# Side-chain replacements in a minibinder for a peptidoglycan recognition protein domain

The target is a protein containing a domain of the peptidoglycan recognition protein family, and the sequence shown may cover only that domain. The site, addressed here by a 79-residue minibinder, consists mostly of loops, bordered by a helix and a little strand.

Target sequence: MKEIIIHCAATPNGKHFTAKDIHDWHLERGWSGIGYHYVIRVDGVLEVGRPEYWTGAHAKGHNTGSIAICLIGTDKYNLDQWSILKKLLTKLSAKYIGAKIIGHNEISNKSCPGFDVQEWLQKEFYKKA

Starting binder: QEVEEENDEGWVDSQEAPKKKKPLSWKMFQLVNKVEELIPDPEAYKNAKIRVNKKGDLQLKIRVNGRWVIFRASSVLSQ

Structure prediction before any mutation:
């Protein structure tokens, strides 16, 4: 495992959607189903999506050896979502030692996930380590 | 949004990517996710196969220690 990649669903901030909603949207686009391994919902629920040991479908050239985490929203997330993200990254980093945590916008020209992941990691994730 | 989401996000990496394919039902992902909790060995899933048997029950077949092991959705997904 080489990378843990943070995405957003590009949905309206604060609007509720589930991992199954994303799965259905990805099917409608002709994909085999949800491309993200984890979904962090607005109501403070962590859902599993694509099986963790399966190659994802979320980032060109980065699907092999990566785990995709999808935040429901575009660029504003609530305290429950941030808390779940910290807890999930702690668990995955302990399981996959040496994996780098990055944002989708670091490996593409997209704005997803709508914030500077490296800045957030320094301020909020590594600060408590 | 229209171009990069479909063509770049999931179809270029041919490694362990799902074979085209069949759309995978949400229930298939629930089955595989539950089995991965039970058998947390990534190697077991490299040649995993999924089918629907004659009764319509979803089955996952994985390779564990040189042997095929079959899990059924009716047995594994209780709720």
């Amino acid at each position: 495992m080489k990378e843990i990649i943070i995405h957003c669903a590009a949905t309206p901030n604060g609007k509720h959607f589930t991992a199954k909603d994303i799965h259905d949207w990805h099917l409608e686009r002709g994909w085999s189903g949800i491309g993200y391994h984890y979904v962090i919902r607005v109501d403070g629920v962590l859902e599993v999506g694509r099986p963790e040991y399966w190659t994802g479908a979320h980032a060109k050239g980065h699907n092999t050896g990566s785990i995709a985490i999808c935040l429901i929203g575009t660029d504003k997330y609530n305290l429950d979502q941030w808390s779940i993200l910290k807890k999930l990254l702690t668990k995955l980093s302990a399981k996959y030692i040496g994996a780098k945590i990055i944002g989708h916008n670091e490996i593409s020209n997209k704005s997803c996930p709508g914030f500077d992941v490296q800045e957030w990691l320094q301020k909020e994730f590594y600060k408590k380590a | 949004q229209e171009v990069e989401e479909e063509n770049d996000e999931g179809w270029v990496d041919s490694q362990e990517a799902p074979k085209k394919k069949k759309p995978l039902s949400w229930k298939m992902f629930q089955l595989v996710n539950k089995v991965e909790e039970l058998i947390p060995d990534p190697e077991a899933y490299k040649n995993a196969k999924i089918r629907v048997n004659k009764k319509g029950d979803l089955q996952l077949k994985i390779r564990v220690n040189g042997r095929w092991v079959i899990f059924r959705a009716s047995s594994v997904l209780s709720q």

All structures and outcomes described here are computed predictions, untested by experiment. Each step makes one replacement in the best design so far, and only improvements are carried forward.

## Step 1: proline 18 to asparagine

Pro18, in the binder's first helix, makes no lasting contact with the target. The predicted effect of asparagine on affinity is strongly beneficial, and it is kept. The binder shifts, and Asn18 hydrogen-bonds to target Ser32 and Arg50 and lies against Trp54, which binder Ser14 now also reaches. These contacts may help, as may relieving the helix of a proline.

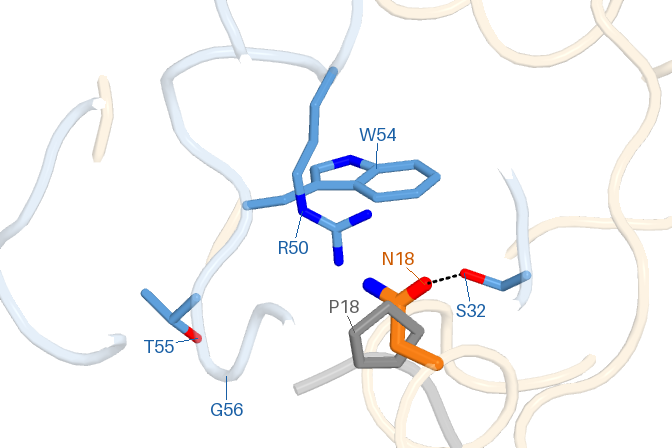
Proline 18 (gray) to asparagine (orange), with target residues including Ser32, Arg50 and Trp54 in blue. In every panel, a dashed line is a polar contact in that particular model; the description keeps to bonds found in a majority of the models.

## Step 2: lysine 22 to leucine

Lys22, in a binder loop, only grazes target Ser32. With leucine, the binder likely ranks above the best design so far, and the replacement is retained. Leucine makes the same marginal contact, so the interface offers no clear explanation.

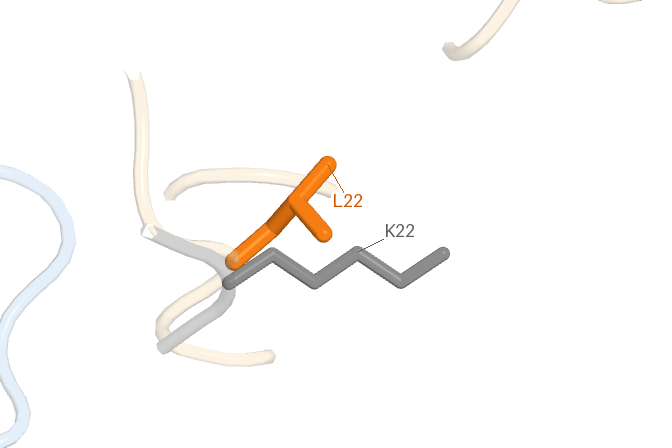
Lysine 22 to leucine, with no target residue near enough to draw.

## Step 3: glutamate 5 to glycine

Glu5 lies in a loop near the binder's amino terminus, without a steady target partner. Glycine likely leaves complex formation unaffected. It finds no partner either, consistent with a position outside the interface.

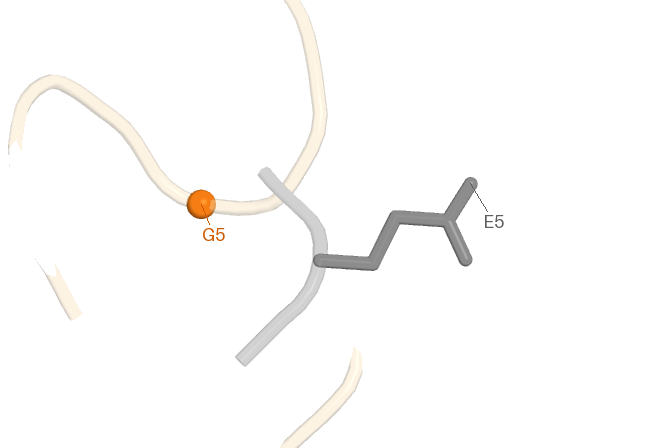
Glutamate 5 to glycine, with the old binder overlaid on the new pose.

## Step 4: asparagine 33 to serine

Asn33, in the binder's second helix, rests against target Val48 and Pro51 and hydrogen-bonds to the Gly49 backbone. In the serine mutant, predicted binding is diminished. The hydrogen bond survives, but the packing disappears and contacts around target Tyr53 rearrange. Serine is probably too short to fill this space.

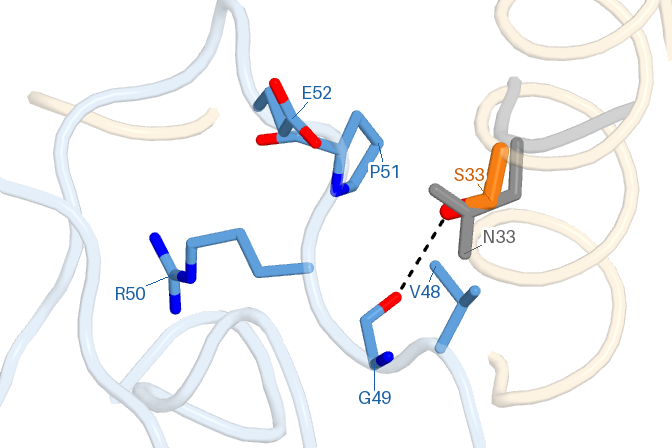
Asparagine 33 to serine, beside target Val48, Gly49 and Pro51.

## Step 5: leucine 22 to threonine

Binder Leu22 just brushes target Ser32. For the threonine variant, computed affinity stays level. The contact remains marginal, suggesting that a large hydrophobic side chain is unnecessary here.

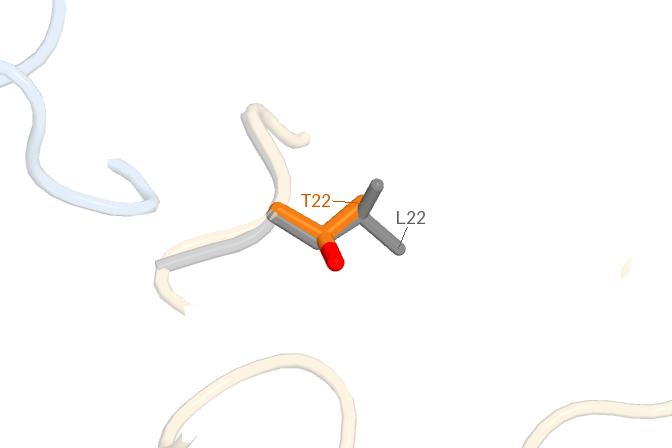
Leucine 22 to threonine, with no target residue in drawing range.

## Step 6: glutamate 36 to methionine

Glu36, in the binder's second helix, lies across target Pro51 and Tyr53 and hydrogen-bonds to the Glu52 backbone. Methionine is predicted to be a neutral change. It keeps the packing without the hydrogen bond, so a long, flexible side chain may suffice.

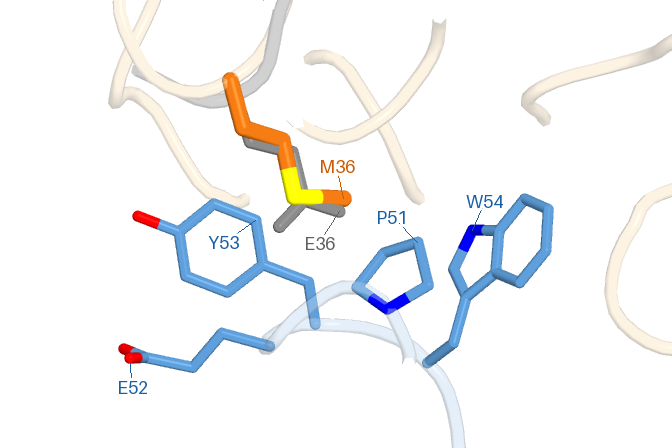
Glutamate 36 to methionine, near target Pro51, Glu52 and Tyr53.

## Step 7: leucine 24 to valine

The backbone of binder loop residue Leu24 hydrogen-bonds to target His23 and the Ser32 backbone, while the residue packs against Ser32 and Trp54. No effect on affinity is expected from valine. It loses the packing but preserves the backbone bonds, which may matter more, and binder Ile50 now meets target Trp54.

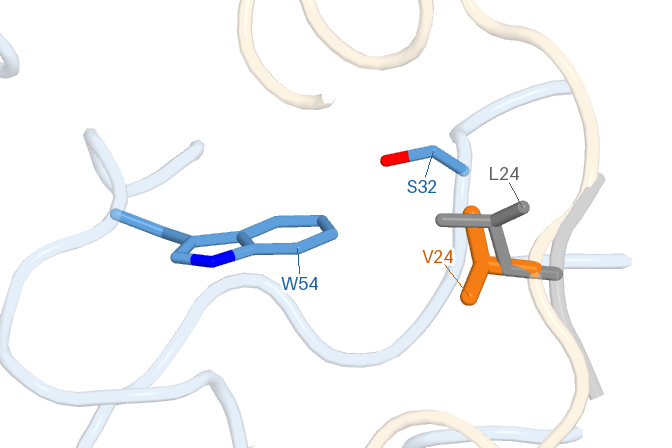
Leucine 24 to valine, with target Ser32 and Trp54.

## Step 8: lysine 21 to leucine

Binder loop residue Lys21 skims target Gly30, Trp31 and Ser32. With leucine, the binder is predicted to rank below the best design so far. Leu21 does settle against target Trp31, so the contacts leave the decline unexplained.

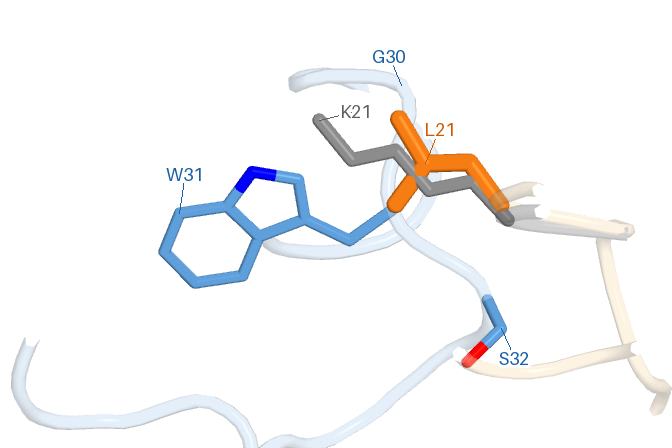
Lysine 21 to leucine, beside target Gly30, Trp31 and Ser32.

## Step 9: phenylalanine 29 to glutamine

Phe29, in the binder's second helix, nestles among target His23, Gly33, Ile34, Arg50, Pro51 and Trp54. Glutamine is predicted to disfavor complex formation strongly. It hydrogen-bonds to target His23 but packs only against Pro51, and binder Trp26 also loses contacts. A polar amide apparently cannot replace the broad surface of the ring.

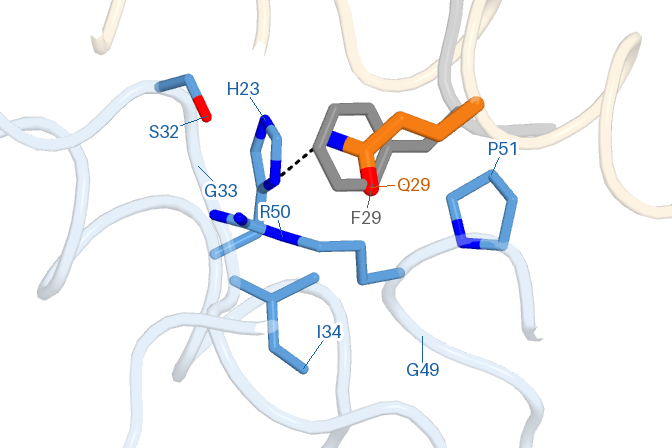
Phenylalanine 29 to glutamine, among target His23, Ile34, Arg50 and Pro51.

## Step 10: serine 25 to glutamine

Ser25, just before the binder's second helix, lightly touches target His23. In the glutamine mutant, modelled binding is greatly diminished. Gln25 hydrogen-bonds to target His23 and the Ser32 backbone, and neighboring contacts reorganize: although some are gained, binder Leu24 loses its bond to target His23, and binder Asn18 its bonds to target Arg50 and Thr55. The longer side chain may compete with an arrangement that already fits.

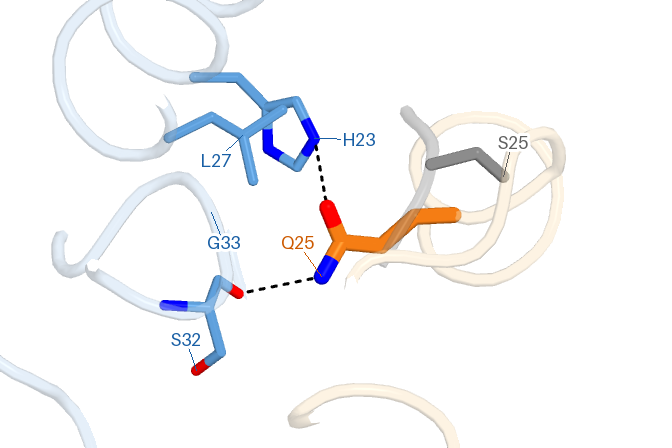
Serine 25 to glutamine, near target His23, Leu27 and Ser32.

## Step 11: leucine 22 to glutamate

Binder Leu22 has only its glancing contact with target Ser32. For the glutamate variant, predicted affinity falls. The contact is unchanged, but lysine and glutamate both trail leucine while threonine matches it, suggesting that charge is unwelcome here.

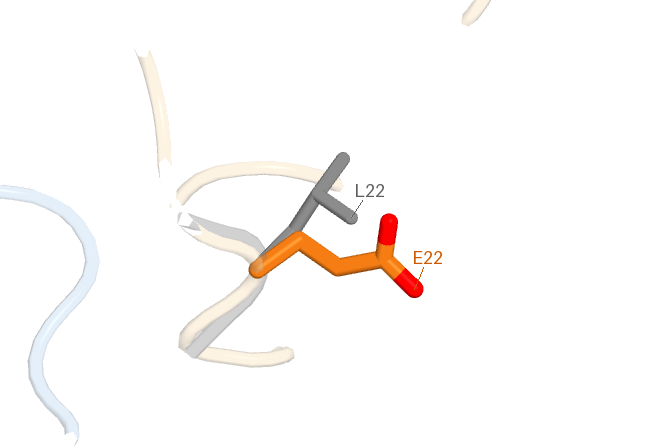
Leucine 22 to glutamate, with no target residue close enough to show.

## Step 12: glutamate 36 to phenylalanine

Binder Glu36 spans target Pro51 and Tyr53 and bonds to the Glu52 backbone. Phenylalanine is expected to give a worse binder. The ring keeps only the Tyr53 contact, and binder Val32 gains contact with that tyrosine as binder Pro42 loses it. A rigid ring may fit poorly where flexible methionine can adapt.

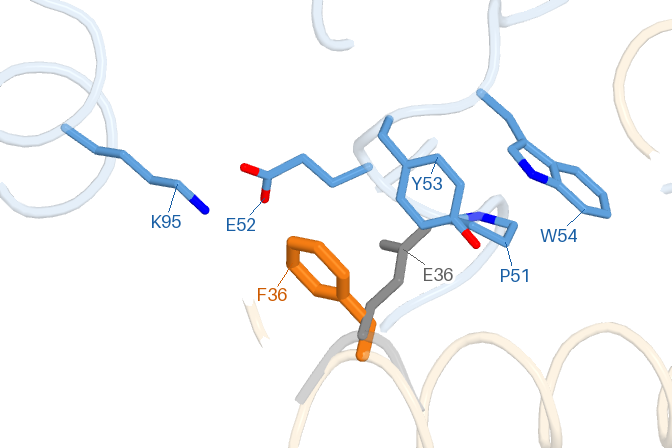
Glutamate 36 to phenylalanine, near target Pro51, Glu52 and Tyr53.

## Step 13: glutamate 36 to alanine

The same binder glutamate, in contact with target Pro51, Glu52 and Tyr53, is trimmed to alanine. The computed effect on affinity is detrimental. Ala36 scarcely reaches target Tyr53, supporting the idea that this position needs length more than charge.

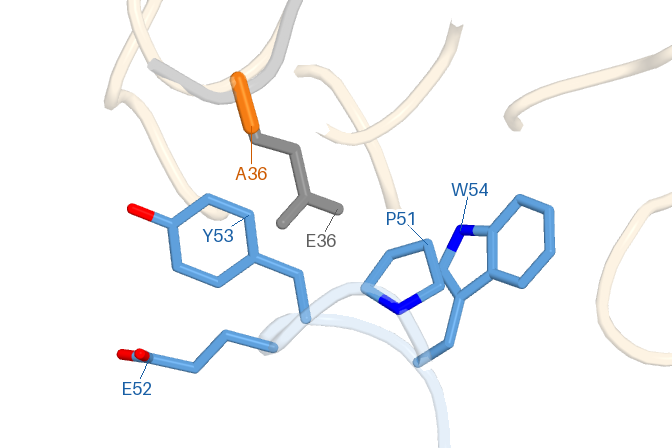
Glutamate 36 to alanine, with target Pro51, Glu52 and Tyr53.

## Step 14: valine 12 to glycine

Val12, in a binder loop, has no persistent target contact. With glycine, the binder is predicted to rank far below the best design so far. Gly12 has none either, yet binder Asn18 loses its bond to target Ser32, and binder Trp26 its packing against target Gly49. Added backbone freedom may unsettle the binder from a distance.

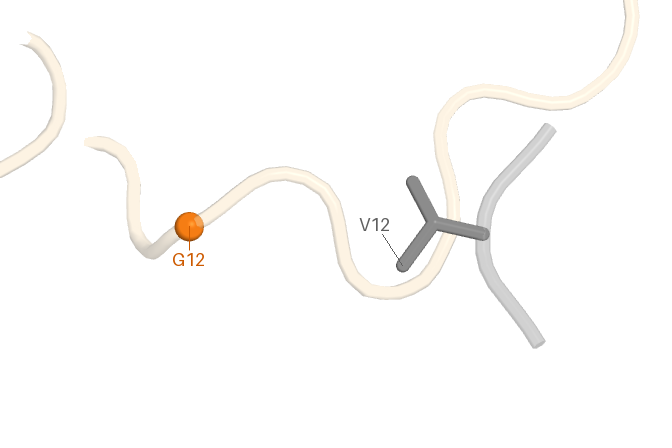
Valine 12 to glycine, with the old binder superimposed on the new pose.

## Step 15: asparagine 18 to valine

Binder Asn18 at this stage hydrogen-bonds to target Ser32, Arg50 and the Thr55 backbone. Valine is predicted to favor complex formation and is carried forward. It gives up those bonds and leans on target Trp54, while binder Gln15 bonds to the target backbone at Tyr53 and Thr55, and the backbone of binder Ala17 to target Ser32. Nonpolar packing without proline's constraint may seat the first helix better.

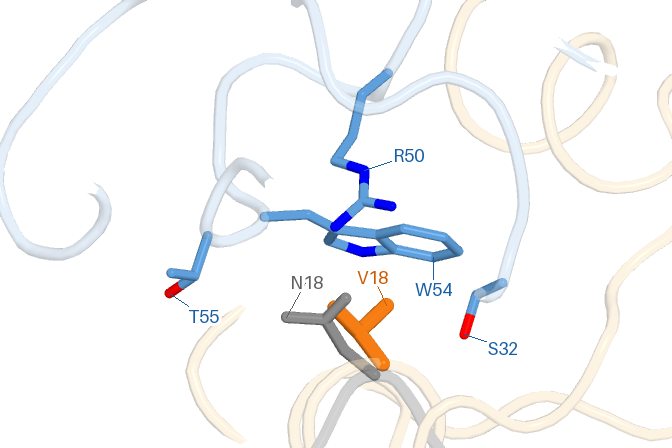
Asparagine 18 to valine, among target Ser32, Arg50, Trp54 and Thr55.

## Step 16: proline 42 to methionine

Pro42, in the binder's third helix, rests on target Tyr53. In the methionine mutant, predicted binding is preserved. Methionine meets the same ring, so either nonpolar side chain seems adequate.

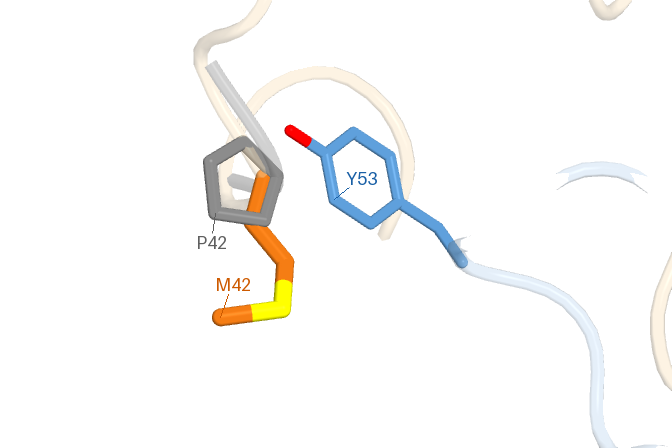
Proline 42 to methionine, beside target Tyr53.

## Step 17: lysine 21 to glycine

Binder Lys21 now lies against target Trp31. For the glycine variant, modelled affinity stays level. Gly21 only skims that target loop, while binder Glu36 gains a bond to the backbone of target Tyr53. Packing from position 21 probably contributes little.

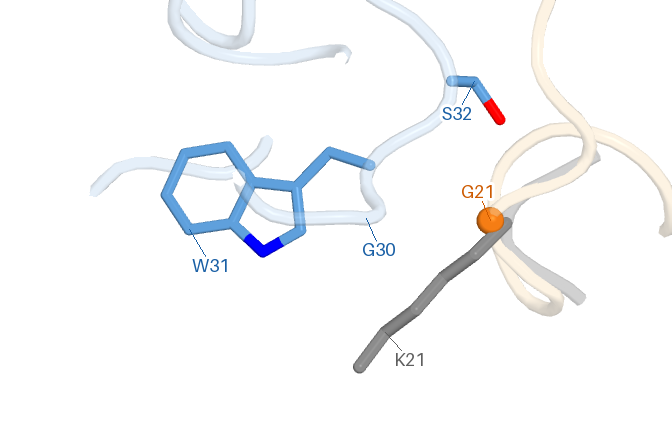
Lysine 21 to glycine, near target Gly30, Trp31 and Ser32.

## Step 18: leucine 24 to asparagine

Binder Leu24 retains its backbone bonds to target His23 and Ser32 and its packing against Ser32 and Trp54. Asparagine is predicted to give a much worse binder. Asn24 holds no stable contact, and binder Gln15 and Ala17 lose their hydrogen bonds, although binder Lys21 and Ser25 gain others. Since valine is tolerated, a nonpolar side chain may be what positions this backbone.

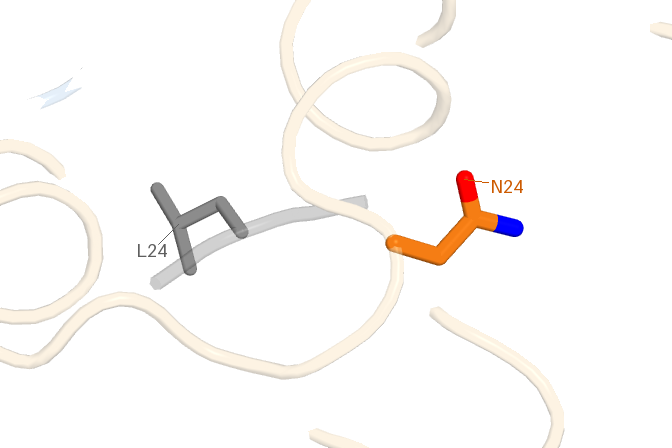
Leucine 24 to asparagine, with the old binder laid over the new pose.

## Step 19: phenylalanine 29 to glutamine

With Val18 in the binder, Phe29 touches its earlier target partners and also Ser32. The predicted effect of glutamine on affinity is detrimental, though less severe than before. Gln29 hydrogen-bonds to target His23 and packs against His23 and Pro51, probably leaving much of the pocket unfilled.

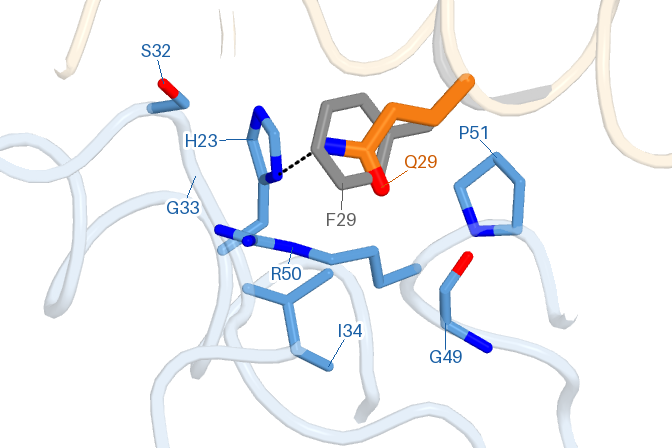
Phenylalanine 29 to glutamine, with target His23, Ser32, Ile34 and Pro51.

## The design with valine 18 and leucine 22

The best design overall comes from step 15. It combines proline 18 to valine with lysine 22 to leucine, and is predicted to bind far better than the start, with a confidently modelled interface.

Final binder: QEVEEENDEGWVDSQEAVKKKLPLSWKMFQLVNKVEELIPDPEAYKNAKIRVNKKGDLQLKIRVNGRWVIFRASSVLSQ

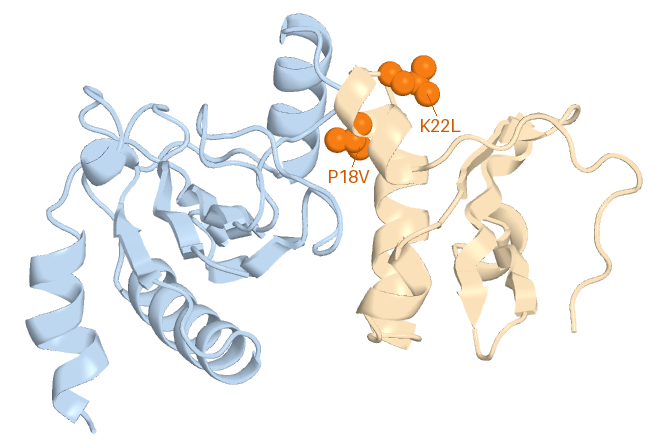
The final complex, with the target pale blue, the binder pale orange and the side chains that differ from the start as orange spheres.

## What the target asks of a binder

The predictions favor an aromatic ring at binder position 29, set among target His23, Ile34, Pro51 and Trp54. On the same binder helix, they favor asparagine over the shorter serine at 33 and a long, flexible side chain at 36. Binder Trp26 covers the target helix and binder Tyr45 meets target Tyr53, though neither is varied.

Ahead of the binder's second helix, the preference is for valine at 18, an uncharged residue at 22, and a nonpolar residue at 24 whose backbone can pair with target Ser32. The models argue against proline at 18, leucine at 21, asparagine at 24, glutamine at 25 or 29, and phenylalanine or alanine at 36. They also disfavor glycine at 12, even though that position makes no steady contact with the target.